Designing an antibody Fv against an Fe-S cluster protector protein

The target, an Fe-S cluster protector protein from unclassified Acidobacteriota, has this sequence: MPQCRRCGKAGDSPPPHRIPFPPEVKEKVASSVCAECWREWEDMEVKVINEYRLNFLDPDHRAMLQRACLEYLNLQA

The starting Fv is: VH: QVQLQQSGPRLVRPSQTLSLTCAISGDSVSSSSSSWSWIRQSPSRGLEWLGRTYLSSSWINKYAVSVESRITVNPDTSRNQFTLQLNSVTPEDTALYYCARRDSSGSSPFIFDYWGQGTLVTVSS VL: QSALTQPASVSGSPGQSITISCTGTSSDILFHVLLHWYQQHPDKAPKVLLYEASKRPSGVSSRFSGSKSGNTASLTISGLQAEDQADYHCQSLNSGNNGVFGGGTKLTVL

This is the structural model for those sequences.
């Protein structure tokens, strides 16, 4: 991609299989941010999960992680 | 109603170990959704998170980098409490110490919702 | 060391509006959903004032509002009252140390 929405640099797209979102959001992430910024989010996500004791079986926790991810990546609607 | 009651000595000499206890009522130290933290406050540094413990498949601890070589946070399920031990204290460890709960369930998640009353610990010879 | 930056003090007169800022560094990214404000009166433990940048718990006056733009959050207190005189702390996460607090802001009501 020519310009990552988070870092502003050109770079490779993240692998779609690493993006655990519904298809519409997955496509937006994959087309808008570079693989490096996605890896940085993955590292941040582990910290968020551990700090707040998030439970992936709780849909509210999953929705919060998705909102935090889109905010981190500068992809808020 | 959750309550956190702190206890421990208020004067500690340099190089000794600071030890504080936080007794929990209205919740369990082994709760599946709560975590248990120590936070201190000083005029020069404001509020400073020191560490936490919680029970997952095993007890999981996380400590602030600034104190990680000197700190231990221990749960005690039989007394429903958790303790702070801070080794090798200096006068820079003089602060108001709080224990606090964070709970991931409920309508206002992810905040420190219950705090102990605070213990002012002075490190002085 | 990656603390959130707040002004050390702010003052205002009764009835005025004041704003307290909280700014992350490049290593301290403020998330809307993970940004919280605590109010602390003298000799009391902090209490949650706003969570997720702008949400008010039950019992918190609508005079308290919050917002976030970029890496800066703002707490606004409208219709300033004497009981608003307190310390105000922001809290979020950083990349190296979870659960960071800002340095705190002492609000003086003149």
């Amino acid at each position: 991609m020519p310009q990552c929405r988070r870092c502003g640099k050109a770079g490779d797209s993240p692998p779609p299989h690493r993006i655990p979102f519904p298809p519409e959001v997955k496509e937006k992430v994959a087309s808008s941010v570079c693989a490096e910024c996605w890896r940085e989010w993955e590292d941040m996500e582990v910290k968020v999960i551990n700090e707040y004791r998030l439970n992936f079986l709780d849909p509210d926790h999953r929705a919060m992680l998705q909102r935090a991810c889109l905010e981190y990546l500068n992809l808020q609607a | 109603q959750v309550q956190l009651q702190q206890s421990g000595p208020r004067l500690v000499r340099p190089s000794q170990t600071l030890s504080l206890t936080c007794a929990i009522s209205g919740d369990s130290v082994s709760s599946s959704s709560s975590s248990w933290s120590w936070i201190r406050q000083s005029p020069s540094r404001g509020l400073e998170w020191l560490g936490r413990t919680y029970l997952s498949s095993s007890w999981i601890n996380k400590y602030a980098v600034s104190v990680e070589s000197r700190i231990t946070v221990n749960p005690d399920t039989s007394r429903n409490q958790f303790t702070l031990q801070l080794n090798s204290v200096t006068p820079e460890d003089t602060a108001l110490y709080y224990c606090a709960r964070r709970d991931s369930s409920g309508s206002s998640p992810f905040i420190f919702d219950y705090w102990g009353q605070g213990t002012l610990v002075t490190v002085s010879s | 060391q990656s603390a959130l930056t707040q002004p050390a003090s702010v003052s205002g007169s009764p009835g005025q509006s004041i704003t307290i800022s909280c700014t992350g560094t490049s290593s301290d990214i403020l998330f809307h959903v993970l940004l919280h404000w605590y109010q602390q009166h003298p000799d009391k433990a902090p209490k949650v004032l706003l969570y997720e940048a702008s949400k008010r718990p039950s019992g918190v006056s609508s005079r308290f509002s919050g917002s976030k733009s970029g890496n800066t959050a703002s707490l606004t207190i409208s219709g300033l009252q004497a009981e608003d005189q307190a310390d105000y702390h922001c809290q979020s996460l950083n990349s190296g140390n979870n659960g960071v607090f800002g340095g705190g802001t002492k609000l003086t009501v003149l």

Binder residues carry H: or L: for heavy or light chain and are numbered sequentially along each; target residues have no prefix. Every structure and every verdict on binding here is computed, not measured.

The site is mostly helical. Met44, Val48, Tyr52, Met64, Ala68 and Tyr72 offer a largely hydrophobic surface to CDR-L1 and CDR-H3. Nearby, Glu51 pairs with H:Arg52 and H:Arg102, Arg67 with L:Glu52, and Glu71 with L:Lys68. Arg53, on a loop, hydrogen-bonds to the backbone of CDR-H1 and CDR-H2. Each candidate is compared with its parent, the best design so far, and its changes are kept only if it does better.

The first candidate combines H:L55P and L:V33I. The backbone of H:Leu55 hydrogen-bonds to Arg53, and L:Val33 rests against Arg67 and Ala68. If these changes are made, the Fv is predicted to bind far worse. No reliable complex emerges. Proline may distort the backbone that holds Arg53, but the isoleucine could also contribute.

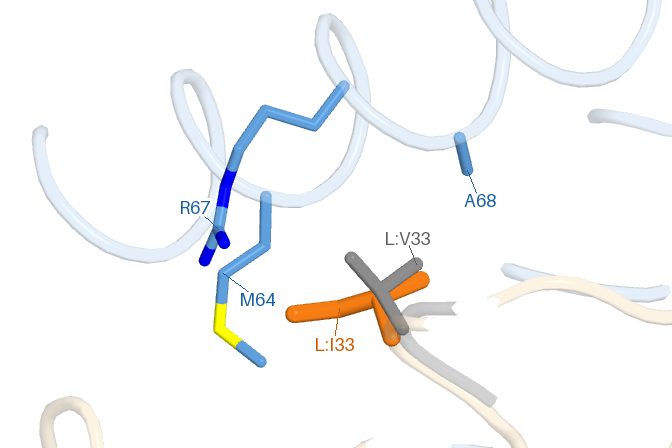
L:V33I beside Met64, Arg67 and Ala68, with the old side chain gray, the new one orange and target residues blue. In every panel, a dashed line is a polar contact in that particular model; the text goes by what most predictions agree on, which may be fewer bonds.

Next come H:S33W, H:R52K and L:V33M. H:Ser33 only grazes Arg53, H:Arg52 bonds to Glu51 and the backbone of Asn50, and L:Val33 meets Arg67 and Ala68. The modelled grip loosens greatly. The Fv's placement is uncertain; perhaps lysine cannot reproduce arginine's hydrogen bonding, or the larger side chains crowd the site.

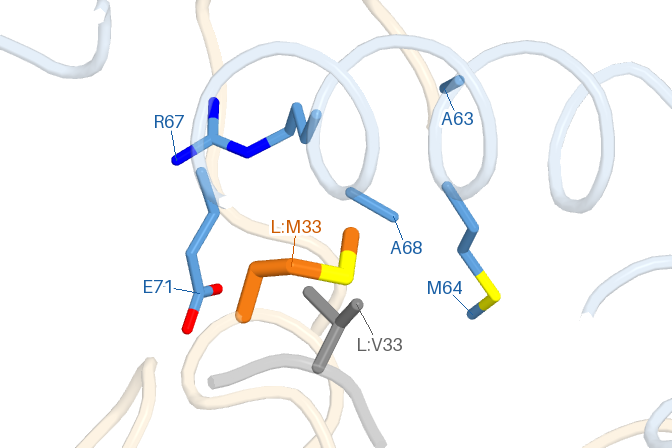
L:V33M with Met64, Arg67, Ala68 and Glu71.

H:S32D and L:L34I replace a serine whose backbone holds Arg53 and a leucine lying against Val48 and Tyr52. This variant loses much of its predicted affinity. It has no dependable pose, though isoleucine, branching closer to the backbone, might fit poorly where leucine sat.

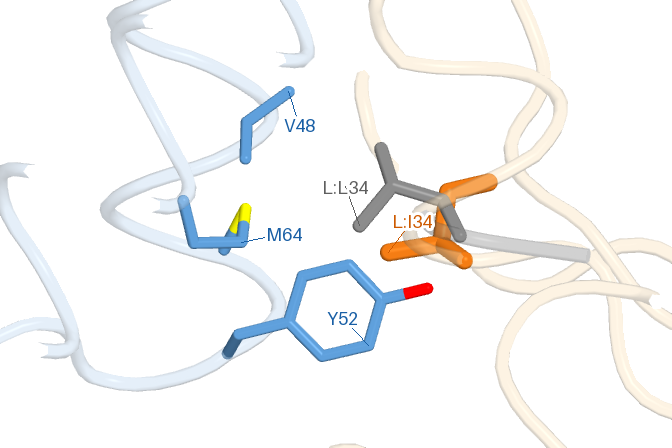
L:L34I, overlaid on the parent's pose, with Val48, Tyr52 and Met64.

In the light chain, L:I29Y, L:E52D and L:S95P come together. L:Ile29 has no steady target contact, L:Glu52 pairs with Arg67, and the backbone of L:Ser95 bonds to Lys47. In the prediction, the set appears to impair binding severely. No clear interface remains to explain this, but aspartate has less reach toward Arg67, and proline could reshape CDR-L3.

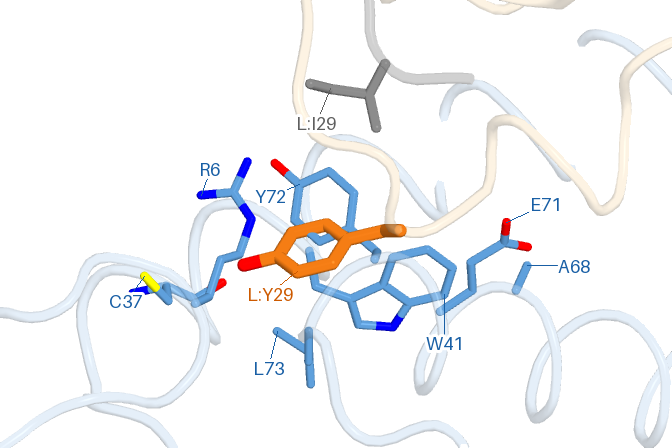
L:I29Y, overlaid on the parent's pose, near Trp41, Ala68, Glu71 and Tyr72.

Another candidate pairs H:R102L with L:H32Y. H:Arg102 forms a salt bridge with Glu51 and leans on Tyr52, while L:His32 touches Glu71 and bonds to it through the histidine's backbone. With these changes, the Fv is expected to bind far worse. Its position is unresolved, and the loss of a positive charge beside Glu51 is one plausible cost.

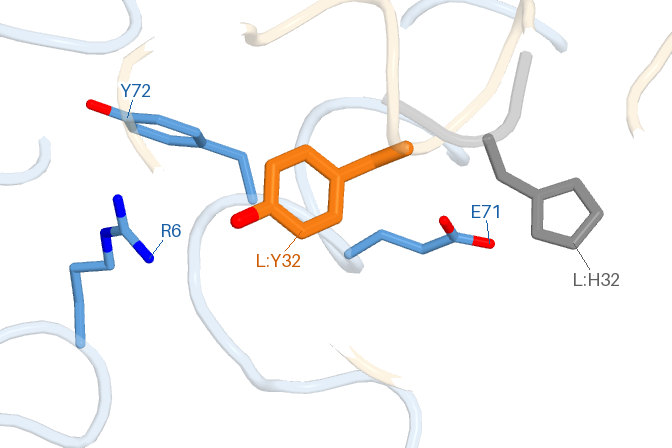
L:H32Y with Arg6, Glu71 and Tyr72.

H:R102I, L:V33T and L:N94T alter that same arginine, the valine against Arg67 and Ala68, and a CDR-L3 asparagine with no lasting contact. The predicted grip loosens. There is no trustworthy pose to inspect, but again Glu51 loses a partner and is offered no replacement, which may account for the drop.

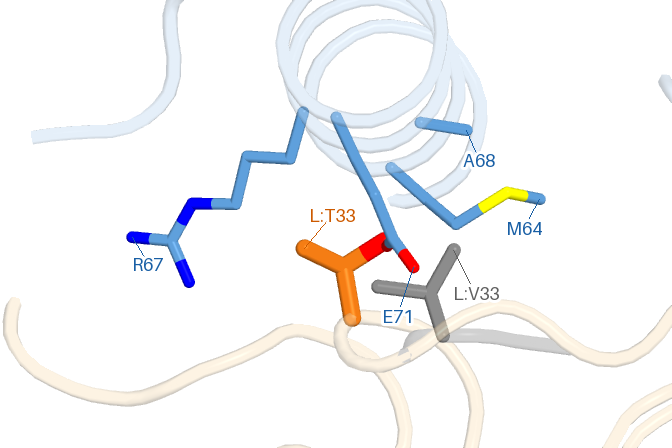
L:V33T with Met64, Arg67, Ala68 and Glu71.

H:S32E, H:R102Y and H:F110T replace a serine whose backbone holds Arg53, the arginine on Glu51 and Tyr52, and a phenylalanine spanning Tyr52, Leu54 and Met64. The variant loses computed affinity. H:Glu32 keeps the backbone bond to Arg53, although H:Ser31 loses its own. H:Tyr102 and H:Thr110 both meet Tyr52, but the arginine's salt bridge and the phenylalanine's contacts with Leu54 and Met64 are gone, which probably explains the decline.

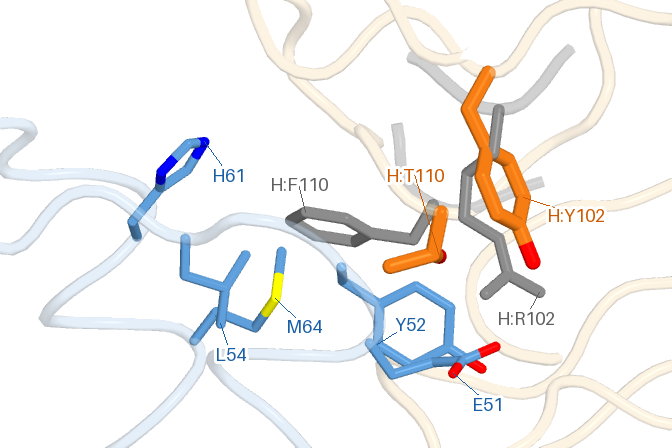
H:R102Y and H:F110T with Glu51, Tyr52, Leu54 and Met64.

H:S56V, H:R102K and L:N94D change a serine at the fringe of Arg53, the arginine on Glu51 and Tyr52, and the CDR-L3 asparagine that has no regular partner on the target. In the model, the combination appears to impair binding, and its docking is uncertain. Preserving the charge at H:102 is not enough in this company. Lysine may lack the geometry arginine supplies here, or the new aspartate may be unwelcome on a loop that faces Glu51.

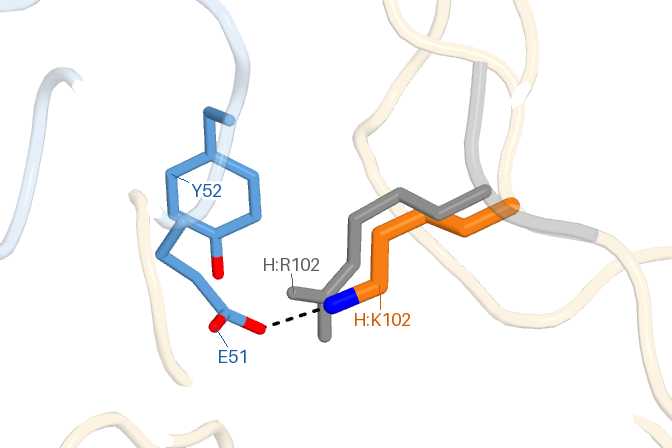
H:R102K with Glu51 and Tyr52.

H:S34T accompanies L:L34I in the next candidate. The backbone of H:Ser34 bonds to Arg53, and L:Leu34 covers Val48 and Tyr52. If both are changed, the Fv is predicted to bind far worse. No settled complex results. Suspicion falls on L:Ile34 again, although neither candidate tests it alone.

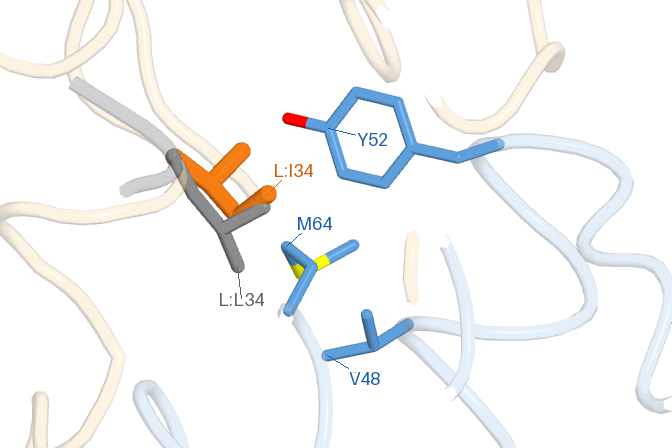
L:L34I, superposed on the parent's pose, with Val48, Tyr52 and Met64.

H:R102A and L:L93F act on one patch: the arginine meets Glu51 and Tyr52, and the leucine touches both, along with Val48. The modelled grip loosens sharply, leaving the pose in doubt. Alanine removes a partner for Glu51, and phenylalanine may be too bulky.

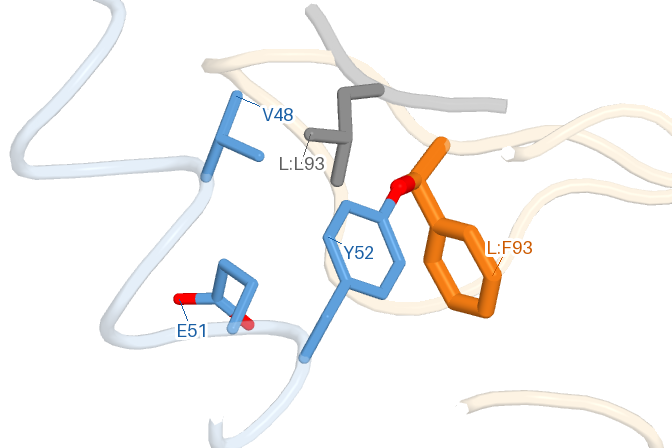
L:L93F with Val48, Glu51 and Tyr52.

H:I111V and L:G99K change a CDR-H3 isoleucine with no steady contact and a CDR-L3 glycine that only brushes Glu51. This variant gains predicted affinity and becomes the parent. L:Lys99 lies against Glu51 and Tyr52 and forms a salt bridge with the glutamate. H:Tyr54 gains a hydrogen bond to the backbone of Asn50, while L:Leu93 slips off Tyr52. Since H:Val111 still does not engage the target consistently, the lysine is the likelier cause, though the changes are not separated.

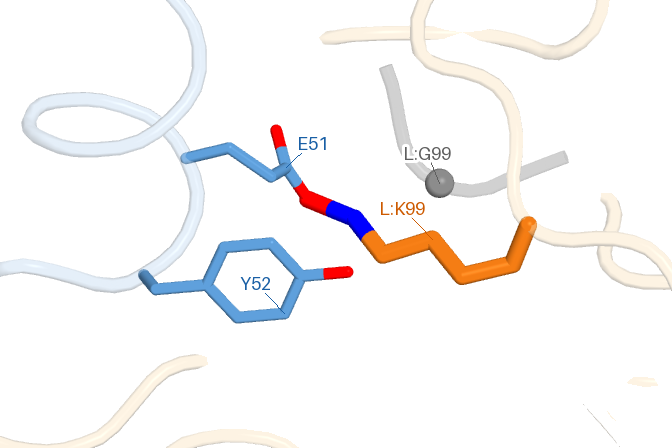
L:G99K with Glu51 and Tyr52.

On this parent come H:R102I, L:H32P and L:V33T. Here H:Arg102 bonds to the side chain and backbone of Glu51 and touches Tyr52, L:His32 hydrogen-bonds to Glu71, and L:Val33 only skims Met64, Arg67 and Ala68. In the prediction, the set appears to improve binding greatly, and all of it is carried forward. H:Ile102 rests on Tyr52 and L:Pro32 on Glu71. L:Thr33 touches Arg67 and bonds to Glu71 through both hydroxyl and backbone. L:Leu30 now reaches Met44 and Tyr72, and L:Phe31 reaches Val48, while H:Pro109 leaves Leu54 and Met64 and L:Ile29 leaves Met44.

H:R102I and L:V33T fare worse alongside L:N94T in the starting design, so context matters. Perhaps L:Lys99 now satisfies Glu51, making the arginine dispensable, while proline sets CDR-L1 in a useful shape.

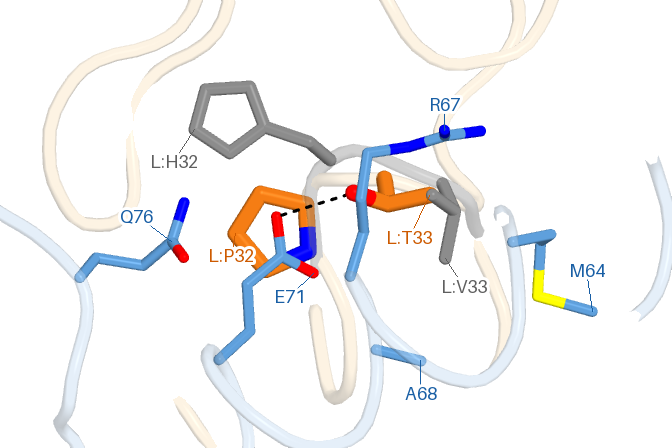
L:V33T and L:H32P with Met64, Arg67, Ala68 and Glu71.

H:S56G, L:L30I and L:P32T replace the serine grazing Arg53, the leucine on Met44 and Tyr72, and the proline on Glu71. If these changes are made, the Fv is expected to bind worse. H:Gly56 remains at the edge of Arg53, L:Ile30 merely brushes Glu71, and L:Thr32 takes over the Glu71 hydrogen bonds from L:Thr33, which now touches Met64. L:Leu34 trades Met64 for Val48, and L:Asn97 gains a bond to Glu51. Losing the contact with Met44 and Tyr72 may outweigh these gains.

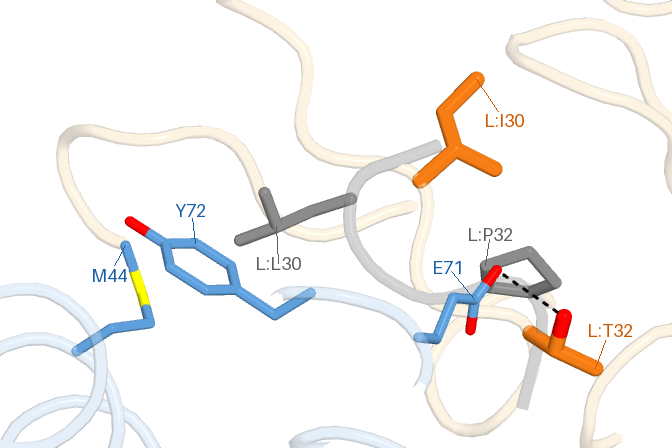
L:L30I and L:P32T with Met44, Glu71 and Tyr72.

Next are H:Y54E, H:S56D and H:F110A. H:Tyr54 lies on Arg53 and bonds to the Asn50 backbone, H:Ser56 skims Arg53, and H:Phe110 spans Tyr52, Leu54 and Met64. The computed grip loosens. H:Glu54 forms a salt bridge with Arg53 but gives up Asn50, H:Asp56 stays peripheral, and H:Ala110 reaches only Tyr52. The new charge pair seems not to repay the lost hydrogen bond and aromatic packing.

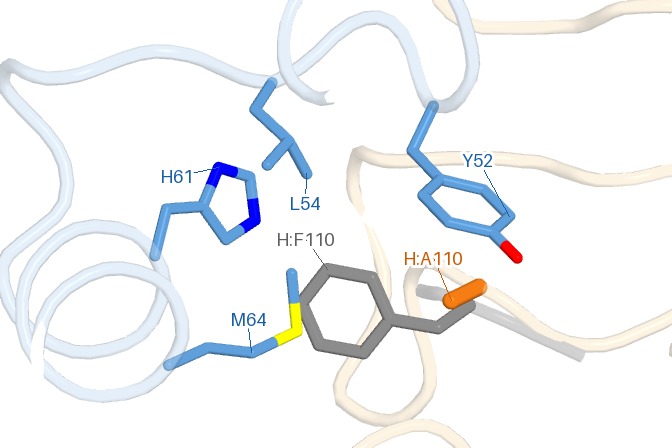
H:F110A with Tyr52, Leu54, His61 and Met64.

H:S34W and L:L34R replace a serine whose backbone holds Arg53 and the leucine now against Tyr52 and Met64. This variant loses a great deal of predicted affinity. No credible pose is found. Tryptophan may crowd Arg53, and arginine would bring charge onto a hydrophobic patch.

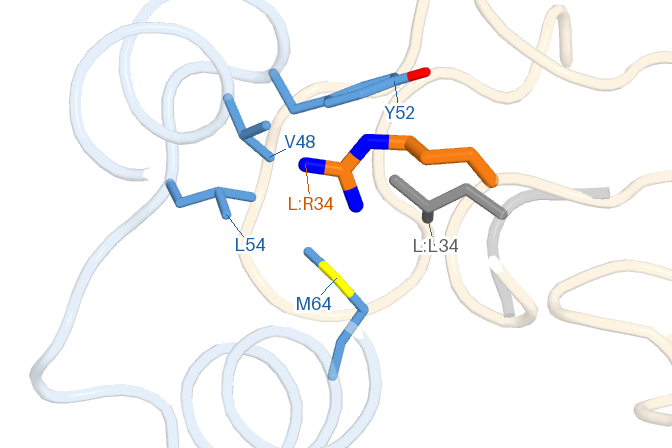
L:L34R, overlaid on the parent's pose, with Val48, Tyr52, Leu54 and Met64.

H:S32T, H:S33W and L:L30K alter a serine backbone-bonded to Arg53, its lightly touching neighbour, and the leucine on Met44 and Tyr72. In the model, they appear to impair binding severely. The interface is undefined, so extra bulk near Arg53 and charge beside Met44 remain only suspects.

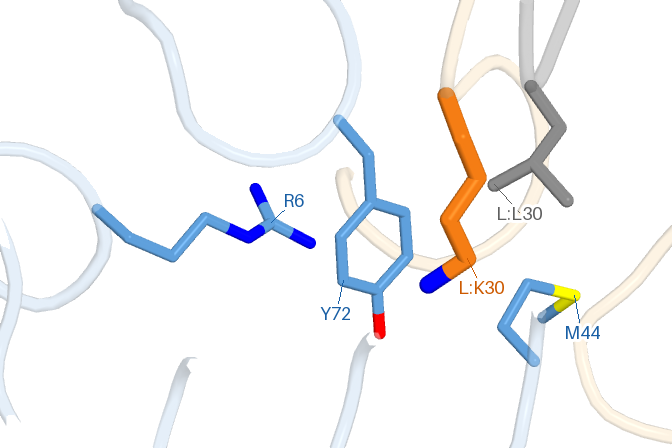
L:L30K with Arg6, Met44 and Tyr72.

The best design carries H:R102I, H:I111V, L:H32P, L:V33T and L:G99K. Its interface is confidently modelled, and it is predicted to bind far better than the start. Its sequence is: VH: QVQLQQSGPRLVRPSQTLSLTCAISGDSVSSSSSSWSWIRQSPSRGLEWLGRTYLSSSWINKYAVSVESRITVNPDTSRNQFTLQLNSVTPEDTALYYCARIDSSGSSPFVFDYWGQGTLVTVSS VL: QSALTQPASVSGSPGQSITISCTGTSSDILFPTLLHWYQQHPDKAPKVLLYEASKRPSGVSSRFSGSKSGNTASLTISGLQAEDQADYHCQSLNSGNNKVFGGGTKLTVL

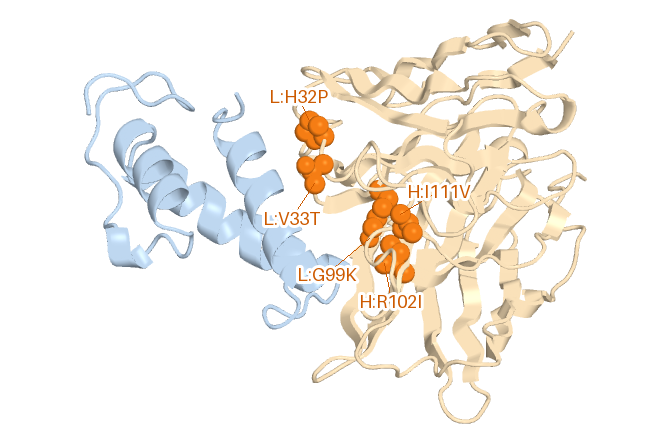
The final complex, with the target pale blue, the binder pale orange and the changed side chains as orange spheres.

The predictions favor a binder that holds Arg53 with the backbone of H:Ser31, H:Ser32, H:Ser34 and H:Leu55, flanked by H:Tyr54 and H:Ser104. They favor positive partners for Glu51 at H:52 and L:99, glutamate at L:52 for Arg67, and, for Glu71, L:Lys68 and a threonine at L:33 following proline. Hydrophobic side chains cover the rest: H:Ile102, H:Phe110 and L:Leu34 around Tyr52, and L:Leu30 and L:Phe31 around Tyr72. Because changes always come in groups, the warnings are tentative: avoid enlarging the CDR-H1 serines, shrinking H:Phe110, putting isoleucine or positive charge at L:30 or L:34, and removing H:Arg102 without giving Glu51 another partner.